Interviewer: The target is glycine cleavage system H-like protein gcvH2, from Dictyostelium.

Target sequence: MNIIKTGIKQSLVSGIYSKVGIRAFCTHYSAELEWVKLSDDNKVATVGLSSFGAQRLGKINYVELPKEHRKCRREEKFGVLESSNATAFGLYAPVSGEVLEVNEKLKKSPSLLNEDPANNWMVKFKVSKPDEFKKLMDSNKYKKFVQWYR

Starting minibinder: QEKKLSQEELHTIRIRLAEIHQNYPDNEEIRKLFQFVMKSKKIIKRFEDILEIIDDFKEKLKKQ

The predicted pose of the binder on its target:
């Protein structure tokens, strides 16, 4: 009886760890208010705009995203967001890598970045320098960092 | 001369200040500098002078 309960609990815990896949609990953030999630093997970084970043920018009317296969160094500009006040904001690569994929939905519907930033990623990079991930802020550091805006 | 910092210059400043923040998140002097640069409608100081100020703070904090 205890073995079955223990096995179920271990399966639930194992499933939680697998489902979480370090990336889901290890979301990191750039100083440009981008969220970044790494794949389990540290080879793919998915990048989006944080909710605080979306609030700061206001209504987003236009997004410019890079072409696939473009190679970017960390901190290199890879795109542009424009707000309704015609203010342009650069997007900068949080890690070095090659553009694998861009979210084409954002070209037609940029306001998705305001409506649901957590689920509307902008770009996926094939990471060339995984050690650069440690330069990003974890969730706790990011919470403190955004208080500097207030 | 008053001028706006470019987007790339602001990006560089944010990165430098975020590095300091990660080690000294409660430092009020650096927070005030961050707010001055990020919220000011006009900035009197040159980009290079701002970087020097940031580097001086970083060295001061290391000696504590």
């Amino acid at each position: 009886m205890n073995i079955i309960k223990t096995g179920i609990k271990q399966s639930l815990v194992s499933g939680i760890y697998s489902k979480v896949g370090i990336r889901a609990f290890c979301t990191h953030y750039s100083a440009e208010l981008e969220w970044v999630k790494l794949s389990d093997d540290n080879k793919v970084a998915t990048v989006g705009l944080s909710s605080f970043g979306a609030q700061r920018l206001g209504k987003i009317n236009y997004v410019e995203l890079p072409k696939e296969h473009r190679k970017c160094r960390r901190e290199e500009k890879f795109g542009v967001l424009e707000s309704s006040n015609a203010t342009a904001f650069g997007l900068y690569a949080p890690v070095s890598g090659e553009v694998l994929e861009v979210n084409e939905k954002l070209k037609k519907s940029p306001s998705l970045l305001n409506e649901d930033p957590a689920n509307n990623w902008m770009v996926k990079f094939k990471v060339s320098k995984p050690d650069e991930f440690k330069k990003l802020m974890d969730s706790n550091k990011y919470k403190k960092f955004v208080q500097w805006y207030r | 001369q008053e001028k706006k910092l470019s987007q790339e210059e602001l990006h560089t400043i944010r990165i430098r200040l975020a590095e300091i923040h990660q080690n000294y998140p409660d430092n009020e002097e650096i927070r005030k500098l961050f707010q001055f640069v990020m919220k000011s409608k006009k900035i009197i100081k040159r980009f290079e002078d701002i970087l020097e100020i940031i580097d001086d703070f970083k060295e001061k904090l290391k000696k504590q």

Designer: All structures and binding effects here, however plausible, are computed rather than measured.

Interviewer: What is expected of binder mutations His11Asn/Phe34Leu? His11 hydrogen-bonds to target Glu32 and touches Glu75 and Tyr92; Phe34 rests against target Phe145, Trp148 and Tyr149.

Designer: Binding is likely much weaker than at the start. No reliable complex emerges, and either mutation could be responsible.

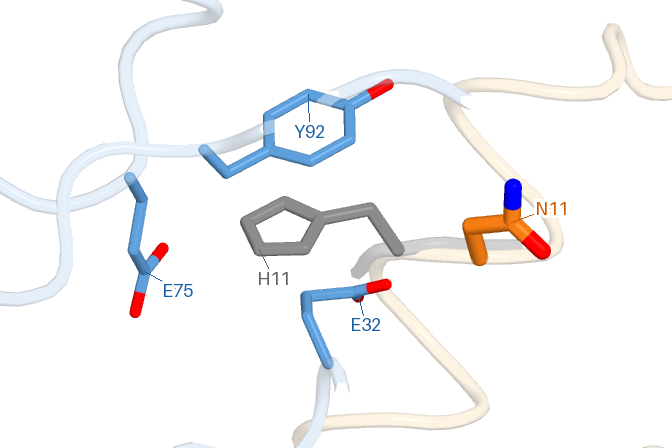
His11Asn overlaid on the starting pose near Glu32, Glu75 and Tyr92, with the old side chain gray, the new orange and target residues blue. Throughout, dashed lines are the polar contacts of just the one model drawn; the description keeps to bonds found in a majority of the models.

Interviewer: Is Glu8Phe/Phe34Lys worth it? Glu8 only grazes target Tyr92, while Phe34 has those three aromatic partners.

Designer: Probably not; predicted binding falls sharply, with no convincing pose. A charge among aromatic rings may be costly, though Glu8Phe could contribute.

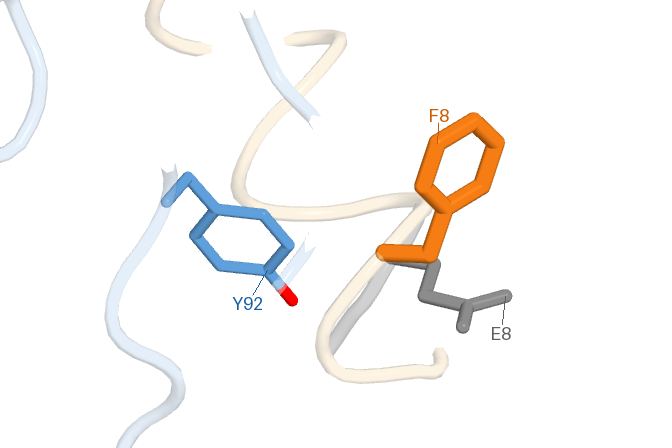
Glu8Phe overlaid on the starting pose beside target Tyr92.

Interviewer: Should I prioritize His11Ile/Ala18Trp? In the first helix, His11 bonds to target Glu32 and Ala18 touches target Phe145.

Designer: No, expected binding drops steeply and the pose is uncertain. Losing a hydrogen bond or adding bulk could each explain it.

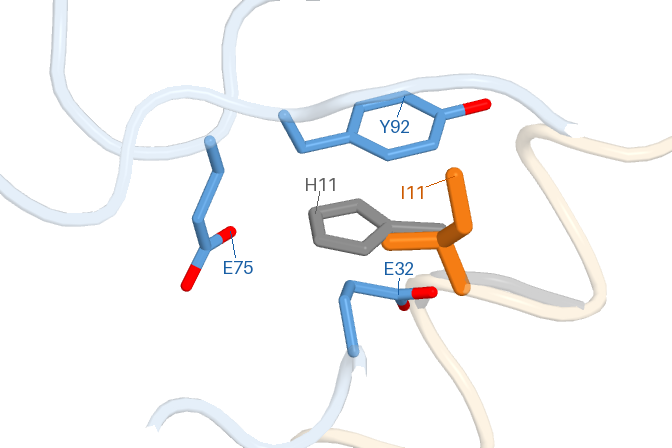
His11Ile overlaid on the starting pose near target Glu32, Glu75 and Tyr92.

Interviewer: What is the outlook for Arg14His/Phe34Tyr? Arg14 forms a salt bridge with target Glu32, and Phe34 meets the target's aromatic helix.

Designer: Likely severely impaired, without a dependable pose. Histidine largely gives up the charge and tyrosine adds a hydroxyl; their effects can't be separated here.

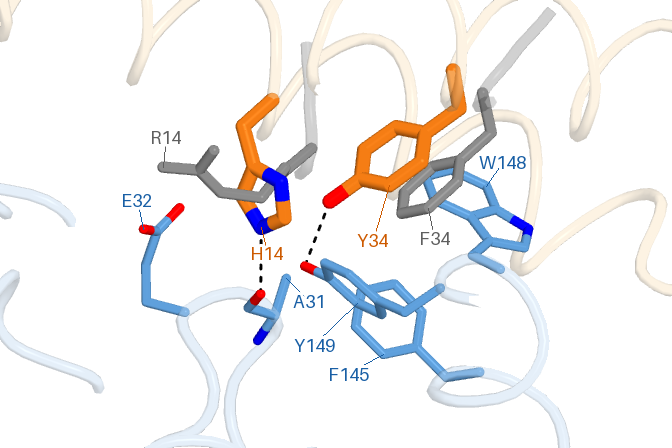
Arg14His/Phe34Tyr with target Glu32, Phe145, Trp148 and Tyr149.

Interviewer: Would Ile15Ser pay off? Ile15, in the first helix, lies against target Glu75.

Designer: Probably, yes. A gain is predicted, making this the current lead. Ser15 hydrogen-bonds to Glu75, and a hydroxyl plausibly suits that carboxylate better than a hydrocarbon does. Binder Ala18 also reaches target Ala31, although binder His21 and Lys39 each lose a bond to the target backbone.

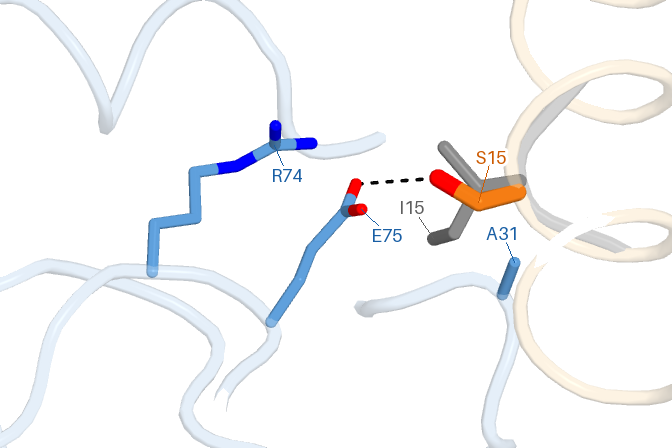
Ile15Ser with target Ala31, Arg74 and Glu75.

Interviewer: Should Arg31Glu/Lys39Val be a priority? In the second helix, Arg31 leans on target Trp148, and Lys39 now barely reaches target Tyr149.

Designer: No, predicted binding is far below the current lead's, with no credible pose. Arginine can stack on tryptophan in a way glutamate cannot, but the valine may matter too.

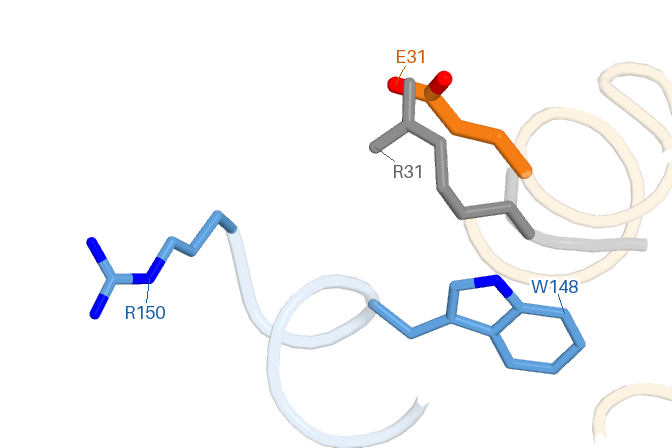
Arg31Glu overlaid on the earlier pose near target Trp148 and Arg150.

Interviewer: How should Gln22Trp compare? Gln22 bonds to the backbone of target Lys135 and touches Met137 and Lys141.

Designer: Likely far weaker in binding, and the placement is unreliable. The rigid indole may be too large for this spot.

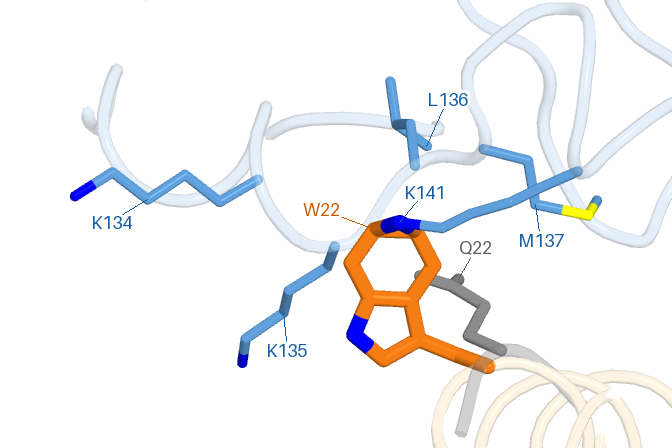
Gln22Trp with target Lys135, Met137 and Lys141.

Interviewer: Is Gln22Met worthwhile, replacing that same glutamine?

Designer: Probably, yes. Predicted binding improves, and it becomes the current lead. Met22 gives up the hydrogen bond but nestles against target Leu136, Met137 and Lys141, suggesting a flexible, nonpolar chain fits here. Binder Asp26 gains a salt bridge to target Lys144 and His11 a bond to Glu75's backbone, while binder Ala18 loses its contacts.

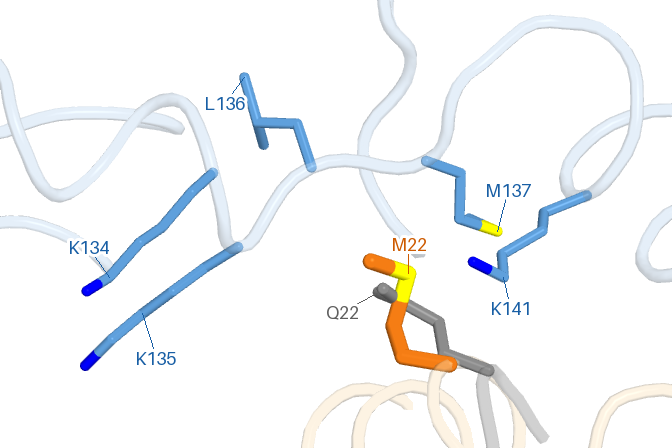
Gln22Met with target Leu136, Met137 and Lys141.

Interviewer: Should I put His11Leu near the front? His11 now hydrogen-bonds to both target Glu32 and Glu75, and touches Tyr92.

Designer: No, a large loss is predicted, with no trustworthy pose. Leucine cannot hydrogen-bond to those acids, so this single mutation suggests the polar ring matters.

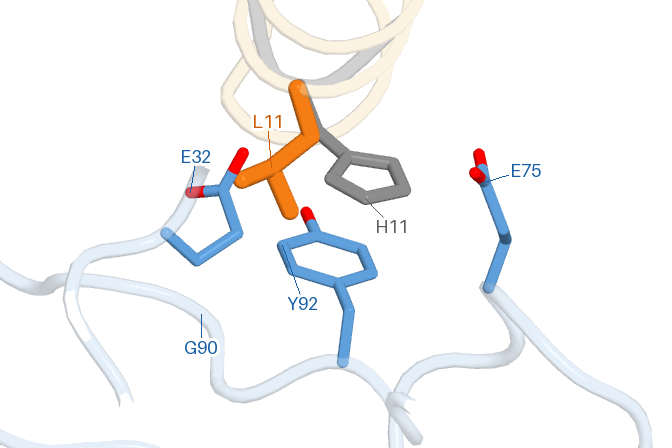
His11Leu overlaid on the earlier pose near target Glu32, Glu75 and Tyr92.

Interviewer: What about Phe34Leu alone? Phe34 still contacts target Phe145, Trp148 and Tyr149.

Designer: Binding is likely greatly impaired, and no clear pose forms. Leucine is hydrophobic too, so the site seems to need phenylalanine's size and flat shape.

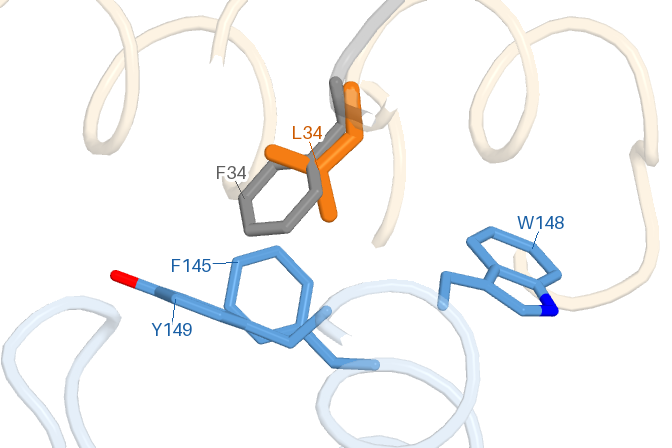
Phe34Leu with target Phe145, Trp148 and Tyr149.

Interviewer: Is Arg14His worth making by itself? Arg14 retains its salt bridge to target Glu32.

Designer: Probably not; a steep fall is predicted. His14 hydrogen-bonds to target Glu32, Tyr149 and the backbone of Ala31, but these apparently cannot replace the charge pairing. Binder Met22 also loses touch with target Leu136.

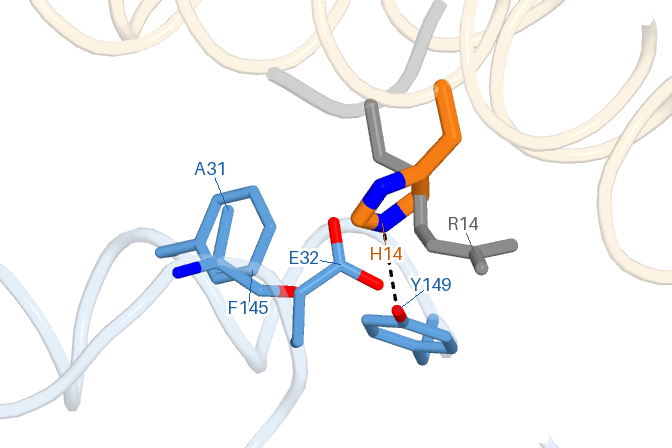
Arg14His with target Ala31, Glu32 and Tyr149.

Interviewer: Would you prioritize Arg14Gln/Arg31Leu? These arginines contact target Glu32 and Trp148, respectively.

Designer: No, expected binding is much poorer and the pose is unresolved. That fits a need for charge at binder position 14, though Arg31Leu may share the blame.

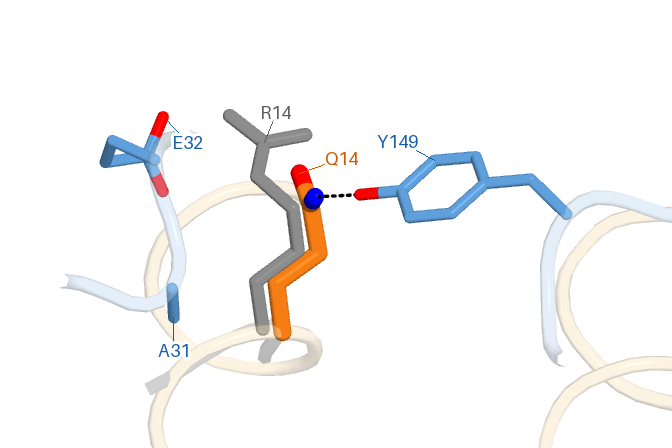
Arg14Gln with target Ala31, Glu32 and Tyr149.

Interviewer: What is forecast for His21Trp? His21, late in the first helix, touches target Met137, Lys144, Phe145 and Trp148, and bonds to Lys141's backbone.

Designer: Likely weaker binding than the current lead. Trp21 contacts all five residues but loses that bond, and binder Asp26 loses its salt bridge. The larger ring may nudge the binder out of position.

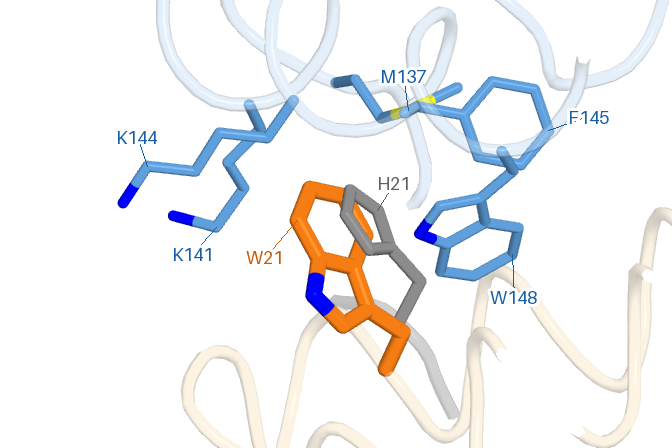
His21Trp with target Met137, Lys141, Lys144, Phe145 and Trp148.

Interviewer: Is Leu17Glu worth a try? Leu17, also in the first helix, just brushes target Trp148.

Designer: Probably not; predicted binding plunges, leaving no believable pose. So slight a contact doesn't explain that. Perhaps a charge beside the aromatic patch, or disturbed binder packing, is responsible.

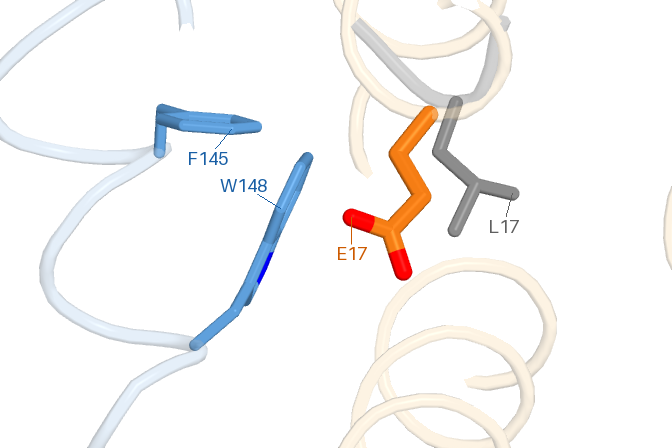
Leu17Glu with target Phe145 and Trp148.

Interviewer: Does Arg14Val deserve priority? It replaces the arginine paired with target Glu32.

Designer: No, binding is predicted to fall, though less than with histidine. Val14 touches only target Ala31, and binder His11 loses its bond to Glu75's backbone. The missing salt bridge is the likely shared cause; the contacts don't explain why valine costs less.

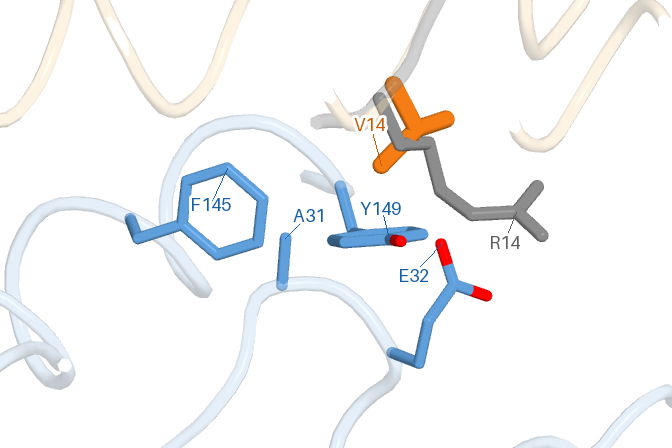
Arg14Val with target Ala31, Glu32, Phe145 and Tyr149.

Interviewer: What do you expect from Phe34Met/Gln35Met? Phe34 sits against the three target aromatics, and Gln35 bonds to target Trp148's backbone.

Designer: Binding is likely much worse. Met34 keeps target Phe145 and Trp148 but misses Tyr149, while Met35 touches Trp148 without the hydrogen bond. Either loss could matter.

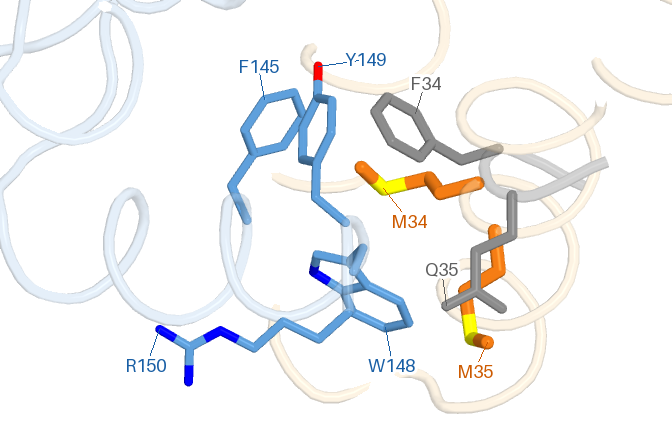
Phe34Met/Gln35Met with target Phe145, Trp148, Tyr149 and Arg150.

Interviewer: Is His21Phe/Ile30Leu worth it? His21 lies among target Met137, Lys141, Lys144, Phe145 and Trp148; Ile30, in the second helix, touches Trp148.

Designer: Probably, yes. A gain is predicted, so this becomes the current lead. Phe21 contacts all five, and Leu30 stays against Trp148. Phenylalanine may suit this largely nonpolar surface without tryptophan's bulk, or leucine may fit more snugly; neither can be credited alone.

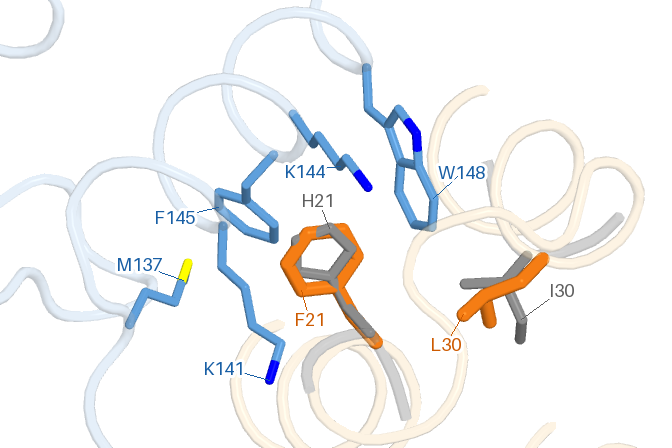
His21Phe/Ile30Leu with target Met137, Lys141, Lys144, Phe145 and Trp148.

Interviewer: Which design comes out best overall?

Designer: That one, carrying Ile15Ser/His21Phe/Gln22Met/Ile30Leu. It has a confidently modelled interface and is predicted to bind far better than the start.

Final sequence: QEKKLSQEELHTIRSRLAEIFMNYPDNEELRKLFQFVMKSKKIIKRFEDILEIIDDFKEKLKKQ

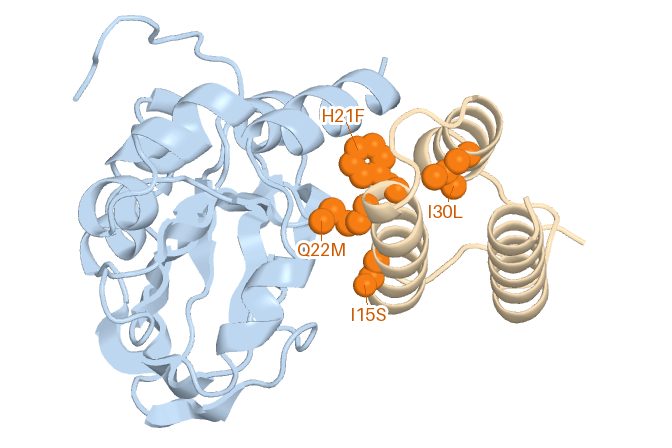
The final complex, with the target pale blue, the binder pale orange and the side chains that differ from the start as orange spheres.

Interviewer: What does this target want from a binder?

Designer: The predictions favor polar partners for the target's acidic loops: binder Arg14 for Glu32, Ser15 for Glu75, and His11 for both. Around target Phe145, Trp148 and Tyr149, they favor binder Phe34, supported by Phe21 and Leu30 as a pair. Flexible binder Met22 suits target Leu136, Met137 and Lys141. Binder Arg31 and Gln35 contact target Trp148, and Asp26 pairs with target Lys144, though their individual value is untested.

In the binder, the predictions argue against replacing His11, Arg14 or Phe34, placing tryptophan at 21 or 22, or putting glutamate at 17. Extra contacts alone appear insufficient when a side chain's charge or shape doesn't match the site.